# Minibinder design against AvrPm3a2f2_A

The target was AvrPm3a2f2_A from Blumeria graminis.

Target sequence: MRTFSLVSLAAILNYLTLPSAVGSGPVANASSYKCHDRVIGPVTLNDQIEKAYREALEAGTSPNGLRKGQKFGSRYFNVILKRGEENIKVEFFVGINYLKEIIYLQAYVQSVLLDCYPTTERPQLNIILH

Starting binder, 84 residues: MESIEIFKGPKDKKGKRRIFLRFSKDPLEEKDIKEALKEVKEEVKKNKNITEVKFVAGSKLKNSKEFKEFEEKVKKLVEEVKSQ

Modelled complex:
Amino acid sequence: MRTFSLVSLAAILNYLTLPSAVGSGPVANASSYKCHDRVIGPVTLNDQIEKAYREALEAGTSPNGLRKGQKFGSRYFNVILKRGEENIKVEFFVGINYLKEIIYLQAYVQSVLLDCYPTTERPQLNIILH
Amino acid sequence: MESIEIFKGPKDKKGKRRIFLRFSKDPLEEKDIKEALKEVKEEVKKNKNITEVKFVAGSKLKNSKEFKEFEEKVKKLVEEVKSQ
Repeated sequence: MRTFSLVSLAAILNYLTLPSAVGSGPVANASSYKCHDRVIGPVTLNDQIEKAYREALEAGTSPNGLRKGQKFGSRYFNVILKRGEENIKVEFFVGINYLKEIIYLQAYVQSVLLDCYPTTERPQLNIILH
Repeated sequence: MESIEIFKGPKDKKGKRRIFLRFSKDPLEEKDIKEALKEVKEEVKKNKNITEVKFVAGSKLKNSKEFKEFEEKVKKLVEEVKSQ
């Protein structure tokens, strides 16, 4: 028996409303990532990945001669997740290689450091970037 | 992946910033500690609006004696640089 949720569908539509950039430039990471019980979607992650890449270039970091496992850029960002009546601040640390592929994504929440992993689960609607 | 990595946080309403020291390896090696202290010093000298250092690590490392000693060294270093 399948359970269908309008919230899950809306979350997919919200994160997919920017696919107009599909195929433009280097391929961005399309995966969602799960950090414990929360999913961050590809739209939010790709925005942060692009910023990390640009900041690395502006800092004078060269992509030449790097391997896929080597960090080219990195970035801090945070979101507010709503869980019932609570707002939970989650702090993220992302590292990317020269191909804009994530080599690490970690979430820091309530003094706990969590590794995030690729997932096909749907992202939450209540993510607010800061 | 560097064992200790520095991230700059956004400016707050007063124009102040935090930096984050993220730890990805356990145990801490002296080489990495020295490099991290050097990078913190350079960053605080360059960005006078830095007022706080936040330490981000797993719970096992956070509870170690070596980590707590490193925290104190960083705090002392930041105070020294800012007083100059």

Every structure and binding outcome described here was predicted by computation, not measured.

## 1. Binder position 1

The first round put proline in place of Met1, which lay against target Tyr104. From what the model said, the replacement likely enhanced binding, and this design became the current lead. Pro1 made no lasting contact with the target, so the contacts did not explain the gain. Proline may have helped by stiffening the start of the chain.

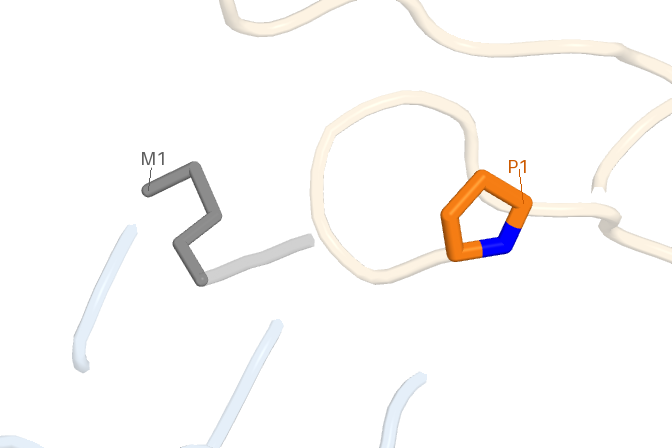
Proline (orange) in place of Met1 (gray), with the old binder overlaid on the new pose and no target residue (blue in the close-ups) near enough to draw. These views use one predicted model apiece and draw its polar contacts as dashes; the text goes by what most predictions agree on, which may be fewer bonds.

## 2. Binder positions 2 and 62

Serine went in place of Glu2, which had no stable target contact in the current lead, and alanine in place of Lys62, which hydrogen-bonded to target Tyr108. Adding the pair was expected to make binding much weaker, and it was dropped. Neither new residue engaged the target. Binder Phe7 also lost target Tyr104, and binder Phe20 lost target Glu91. Removing the lysine's hydrogen bond was a plausible cause, though neither replacement was tested alone.

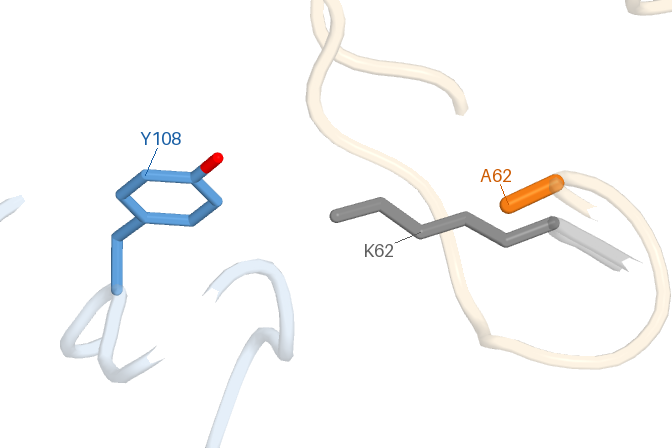
Alanine in place of Lys62, with target Tyr108.

## 3. Binder positions 7 and 54

This round combined tyrosine in place of Phe7 with methionine in place of Lys54. Phe7, on the first strand, rested against target Ser74, Arg75, Tyr76, Phe93 and Tyr104. Lys54, on the third, formed a salt bridge with target Glu91 and touched Tyr108.

As far as predicted binding went, the combination was strongly detrimental and was not kept. Tyr7 preserved most of the ring's packing and hydrogen-bonded to target Tyr104, while binder Glu5 stopped packing there. Met54 made no persistent contact. The lost salt bridge or the added hydroxyl could each have been responsible.

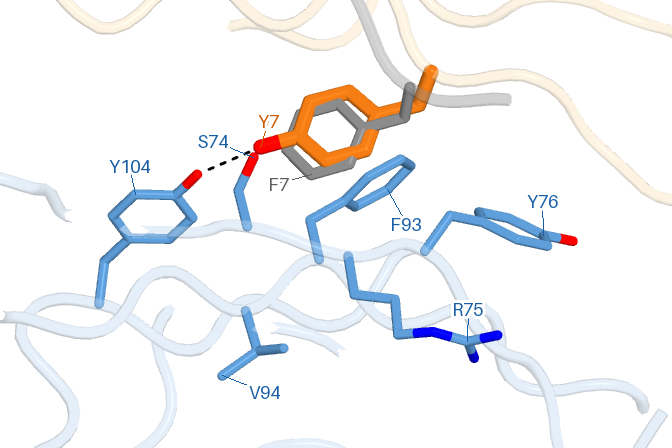
Tyrosine in place of Phe7, with target Ser74, Arg75, Tyr76, Phe93, Val94 and Tyr104.

## 4. Binder position 58

Glutamate was tried in place of Gly58, a loop residue that grazed target Leu113. According to the prediction, the variant bound far worse than the current lead, which stayed unchanged. Glu58 sat near the similarly charged target Asp115. Binder Phe7 lost target Tyr104, and binder Lys54 and Lys62 lost their bonds to target Glu91 and Tyr108. In this pose, charge repulsion may have unsettled the wider interface.

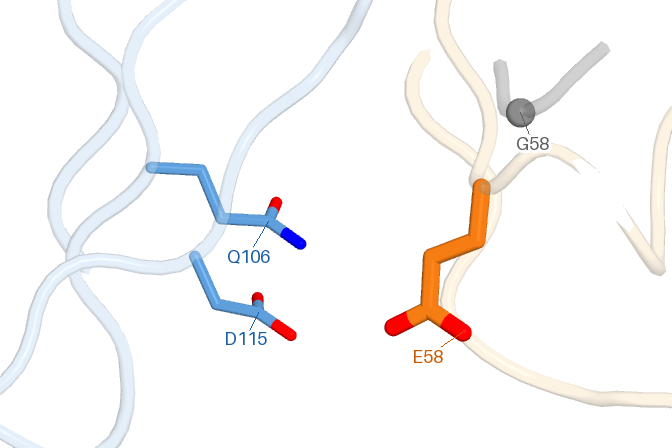
Glutamate in place of Gly58, with target Gln106 and Asp115.

## 5. Binder position 7

Valine went in place of Phe7, whose ring spanned the target patch around Tyr76 and Phe93. The model indicated that this likely diminished binding, and Phe7 was retained. Val7 still met target Arg75, Tyr76 and Phe93 but not Ser74 or Tyr104. New hydrogen bonds from binder Glu5, Arg18 and Arg22 did not make up the difference. A small branched side chain probably covered this broad surface less well than a flat ring.

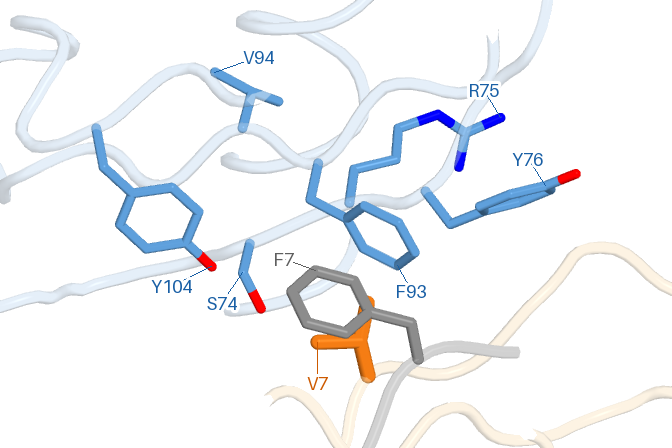
Valine in place of Phe7, with target Ser74, Arg75, Tyr76, Phe93, Val94 and Tyr104.

## 6. Binder positions 2 and 20

Proline was put in place of Glu2, which had no lasting target contact, and isoleucine in place of Phe20, a second-strand residue touching target Tyr76, Glu91 and Phe93. Adding both was expected to make binding tighter, and the variant became the current lead.

Pro2 settled against target Tyr104, and binder Pro1 now reached Tyr104 and Gln106, while binder Glu5 and Phe7 gave up their packing with that tyrosine. Ile20 kept the aromatic partners, target Tyr76 and Phe93, but left Glu91. Proline rings stack well against aromatic rings, and isoleucine suits a strand, so either replacement may have contributed.

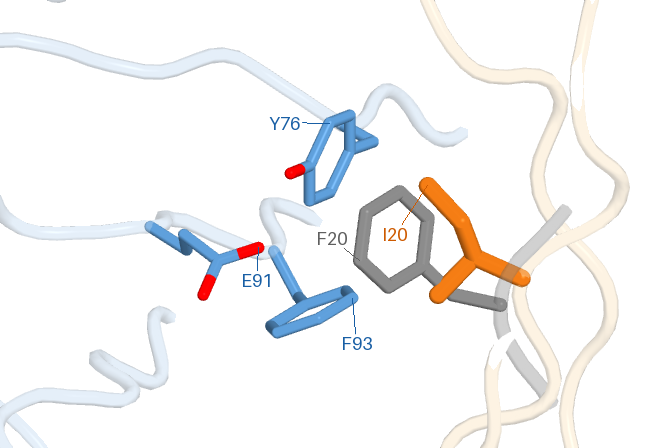
Isoleucine in place of Phe20, with target Tyr76, Glu91 and Phe93.

## 7. Binder positions 1 and 20

Lysine went in place of Pro1, which touched target Tyr104 and Gln106, and threonine in place of Ile20, which touched target Tyr76 and Phe93. For predicted binding, the pair was severely detrimental and was discarded. The model could not place the binder reliably, so no new contacts could be read. Both replacements put polar groups where nonpolar side chains had met aromatic rings, and either might have undone the fit.

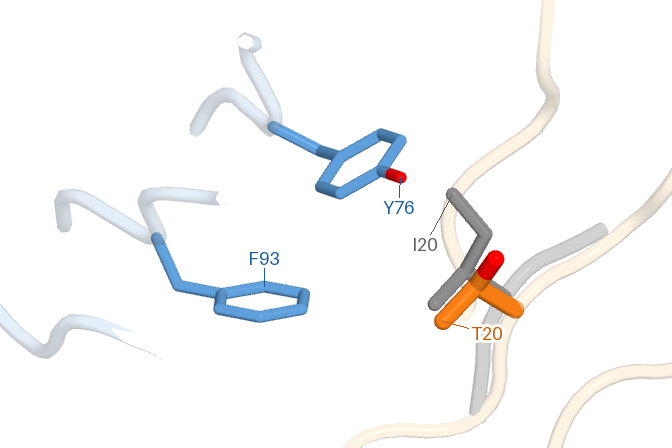
Threonine in place of Ile20, with target Tyr76 and Phe93.

## 8. Binder position 8

This round put phenylalanine in place of Lys8, a first-strand residue that only brushed target Tyr76. The variant was predicted to bind far worse than the current lead and was set aside. Phe8 came no closer to engaging Tyr76. Binder Pro1 and Pro2 lost their target contacts, and binder Arg18 approached the positively charged target Lys89. The effect seemed indirect, perhaps a shift in the binder's seating.

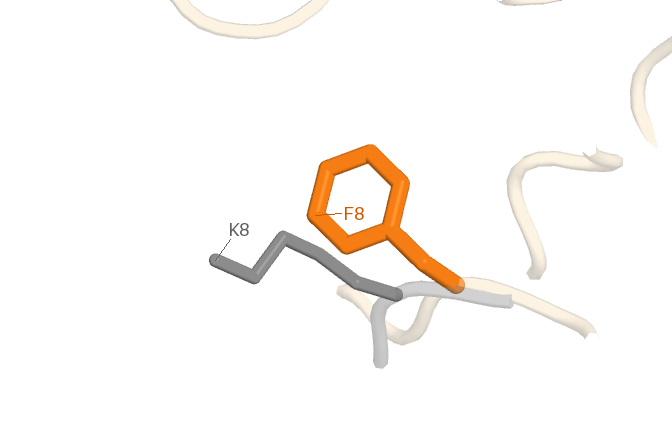
Phenylalanine in place of Lys8, with no target residue near enough to draw.

## 9. Binder positions 23 and 58

Isoleucine in place of Phe23 was paired with glutamate in place of Gly58. Phe23 grazed target Leu113, and Gly58 had no stable contact in the current lead. From what the model said, the pair likely had little effect on binding, and it was not adopted.

Ile23 remained marginal. Glu58 lay against target Val112 and Leu113 and hydrogen-bonded to the Leu113 backbone, without the approach to Asp115 seen in round 4. Meanwhile, binder Pro2 lost target Tyr104, and binder Ser24 lost its hydrogen bond to target Gln106. Gains and losses may have cancelled, and the glutamate's effect apparently depended on the surrounding design.

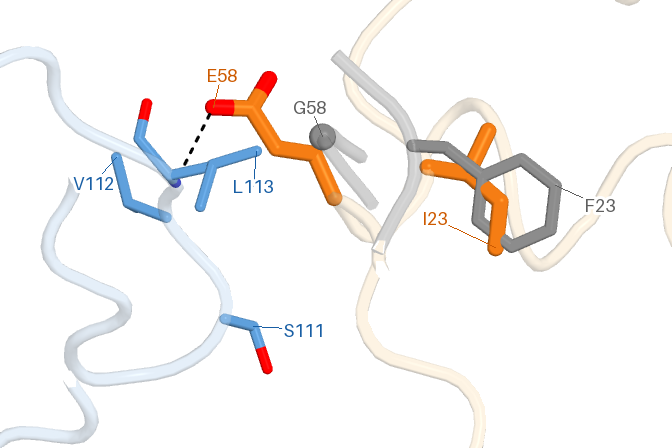
Glutamate in place of Gly58 and isoleucine in place of Phe23, with target Ser111, Val112 and Leu113.

## 10. Binder position 23

Isoleucine in place of Phe23, at the fringe of target Leu113, was then tried alone. Adding it was expected to leave binding about the same, so Phe23 stayed. Ile23 also just skimmed Leu113, and the hydrogen bond between binder Ser24 and target Gln106 again disappeared. Neither that bond nor the ring at position 23 seemed essential.

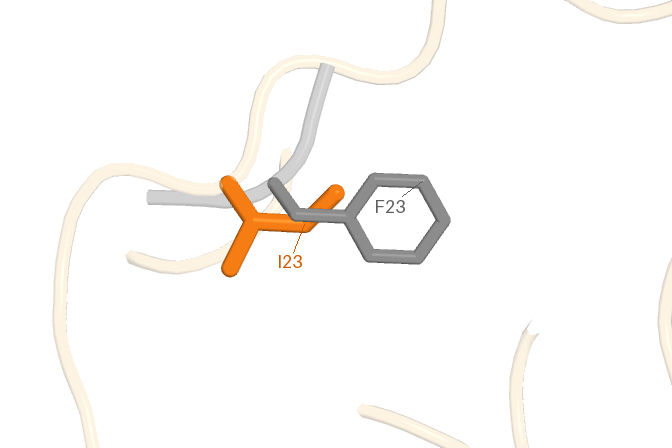
Isoleucine in place of Phe23, with no target residue close enough to show.

## 11. Binder position 72

Lysine went in place of Glu72, on the third helix and without a regular target partner. As far as modelled binding went, the replacement was essentially neutral and was not carried forward. Lys72 did not engage the target either, which probably explained why reversing the charge mattered so little.

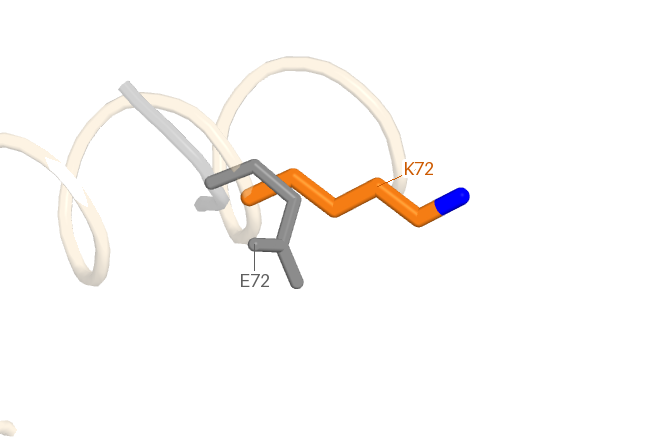
Lysine in place of Glu72, with no target residue in drawing range.

## 12. Binder position 27

Glycine was put in place of Pro27, a loop residue with no lasting target contact. According to the prediction, the variant bound worse than the current lead, and Pro27 was kept. Gly27 also stayed off the target, yet binder Pro1, Pro2 and Pro10 lost contact with target Gln106, Tyr104 and His130, respectively. Glycine allows far more backbone motion than proline, so a looser loop may have disturbed the binding face.

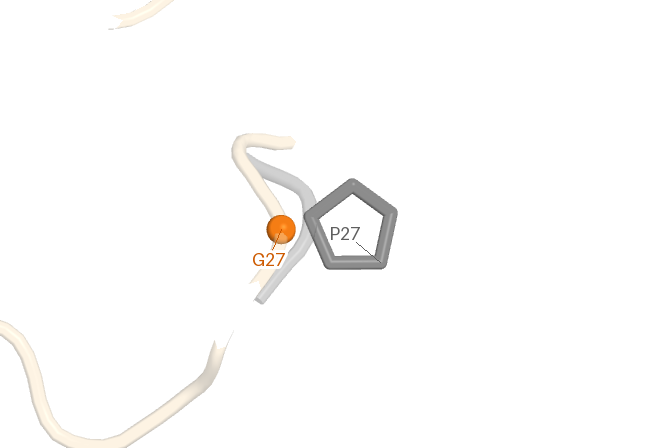
Glycine in place of Pro27, with no target residue near enough to draw.

## 13. Binder positions 39 and 59

Aspartate went in place of Glu39 on the first helix, and lysine in place of Ser59 on the second. Neither original residue had a stable target contact. The model suggested that binding was likely about unchanged, and the current lead stood. Asp39 made no contact, and Lys59 only brushed target Gln110 and Ser111, probably too lightly to matter.

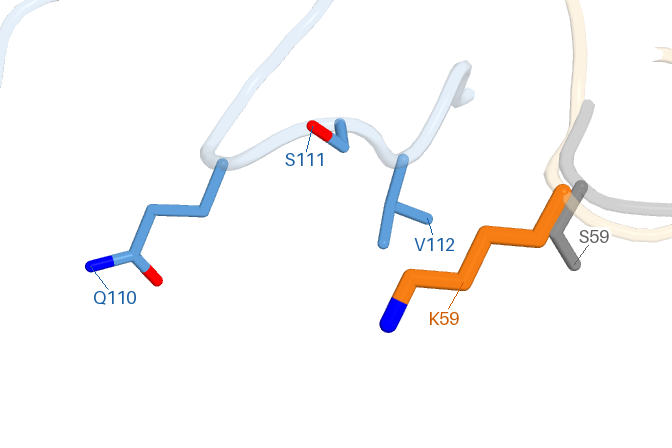
Lysine in place of Ser59, with target Gln110, Ser111 and Val112.

## 14. Binder position 83

This round put alanine in place of Ser83, which sat at the end of the third helix without engaging the target. Adding it was expected to make no real difference to binding, and it was not retained. Ala83 likewise had no target partner, so its preference for helices presumably offered the interface little.

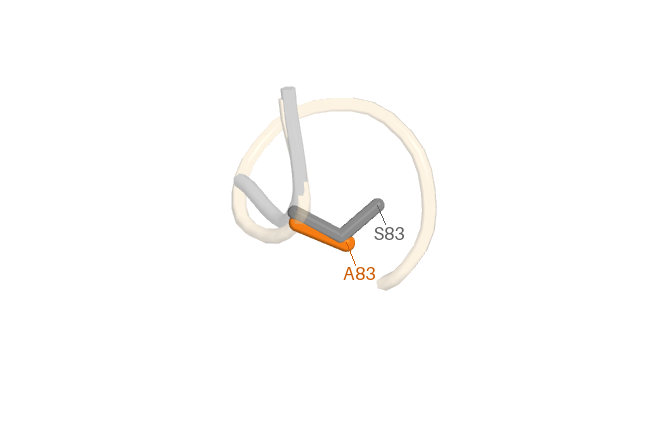
Alanine in place of Ser83, with no target residue close enough to show.

## 15. Binder positions 1 and 56

Methionine returned in place of Pro1, which touched target Tyr104 and Gln106, and alanine went in place of Val56, a third-strand residue against target Phe93 and Tyr108. In terms of predicted binding, the pair was detrimental and was dropped.

Met1 lay against target Lys71 and Tyr104, while Ala56 kept the valine's partners. Binder Arg18 gained a salt bridge with target Glu91, but binder Pro2 and Pro10 lost target Tyr104 and Tyr76. The result agreed with round 1's preference for proline, although thinner packing by alanine could also have contributed.

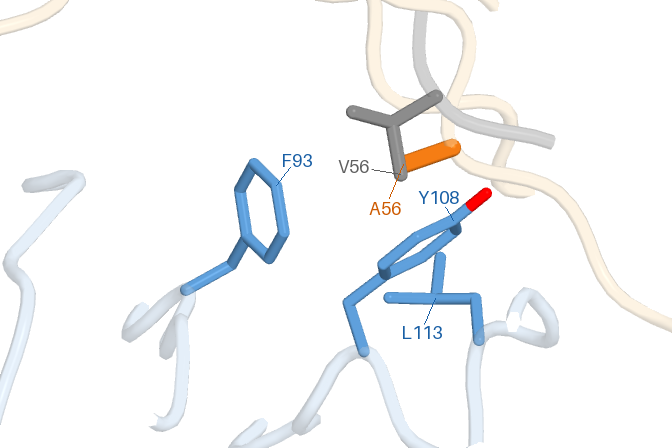
Alanine in place of Val56, with target Phe93, Tyr108 and Leu113.

## 16. Binder position 5

Tyrosine was tried in place of Glu5, a first-strand residue that lay along target Lys71, formed a salt bridge with it, and hydrogen-bonded to target Ser74 and Tyr104. The variant was predicted to bind far worse than the current lead and was discarded. No dependable bound arrangement emerged. A bulky, uncharged ring probably could not substitute for a carboxylate that both paired with the lysine and accepted hydrogen bonds.

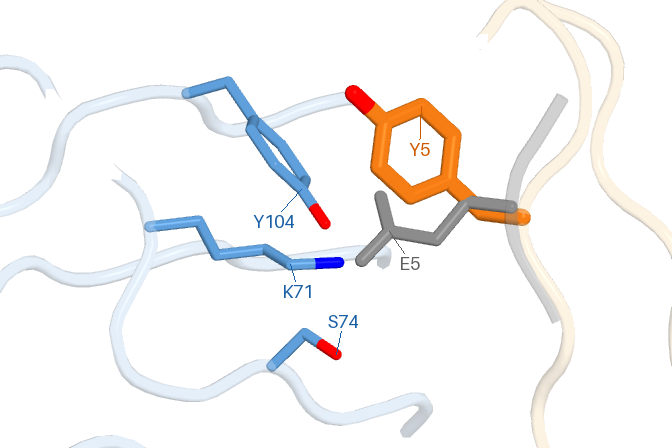
Tyrosine in place of Glu5, with target Lys71, Ser74 and Tyr104.

## 17. Binder position 22

Glutamine went in place of Arg22, a second-strand residue that stretched across target Phe93, Gln106 and Leu113 and hydrogen-bonded to Gln106. From what the model said, this likely diminished binding greatly, so Arg22 stayed. Gln22 kept the hydrogen bond and the Phe93 contact but no longer packed against Gln106 or Leu113. Binder Pro1 and Pro2 also lost their contacts. Arginine's reach and broad, charged tip apparently supplied more than the hydrogen bond alone.

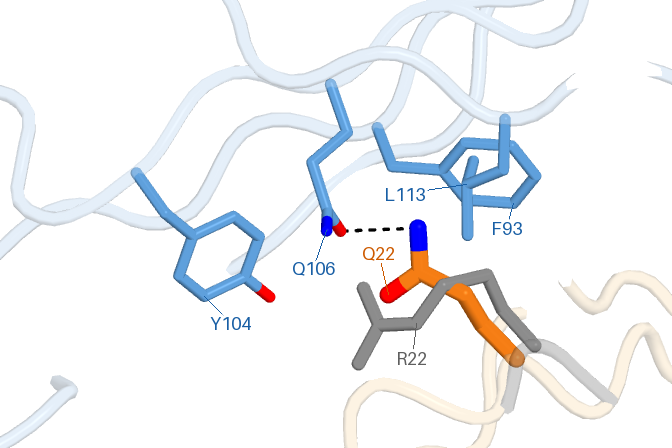
Glutamine in place of Arg22, with target Phe93, Tyr104, Gln106 and Leu113.

## The resulting design

The best design overall came from round 6, with proline in place of both Met1 and Glu2, and isoleucine in place of Phe20. It was predicted to bind far better than the starting binder, through a confidently modelled interface.

Final sequence: PPSIEIFKGPKDKKGKRRIILRFSKDPLEEKDIKEALKEVKEEVKKNKNITEVKFVAGSKLKNSKEFKEFEEKVKKLVEEVKSQ

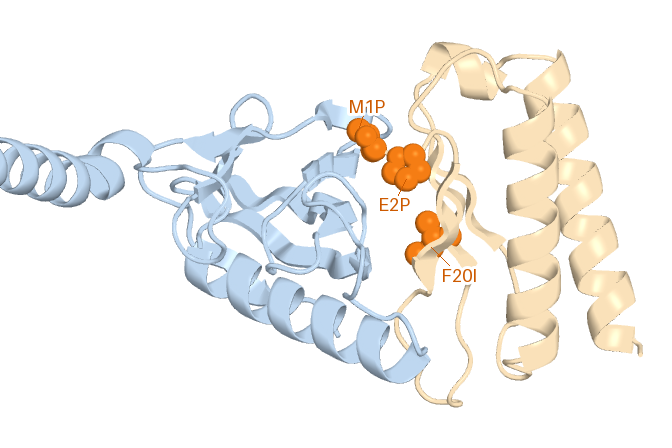
The final complex, with the target in pale blue, the binder in pale orange and the side chains that differ from the start as orange spheres.

## What the target wants from a binder

The predictions favored a binder whose strands covered the target's aromatic strand surface with nonpolar side chains. Binder position 7 preferred phenylalanine to valine against target Tyr76 and Phe93, with Ile20 alongside and binder Val56 meeting target Phe93 and Tyr108. Prolines at binder positions 1 and 2 rested against target Tyr104.

Around this patch, the predictions favored glutamate at binder position 5, facing target Lys71, Ser74 and Tyr104, and arginine at position 22, spanning target Phe93, Gln106 and Leu113. Binder Lys54 and Lys62, bonded to target Glu91 and Tyr108, also looked worth keeping, though they were only changed in paired replacements, as were positions 2, 20 and 56.

The predictions argued against shrinking binder Phe7 or Arg22, putting an aromatic ring at position 5 or 8, loosening Pro27 to glycine, making positions 1 and 20 polar together, or bringing a negative charge near target Asp115. The replacements tried at binder positions 23, 39, 59, 72 and 83 left predicted binding about where it was.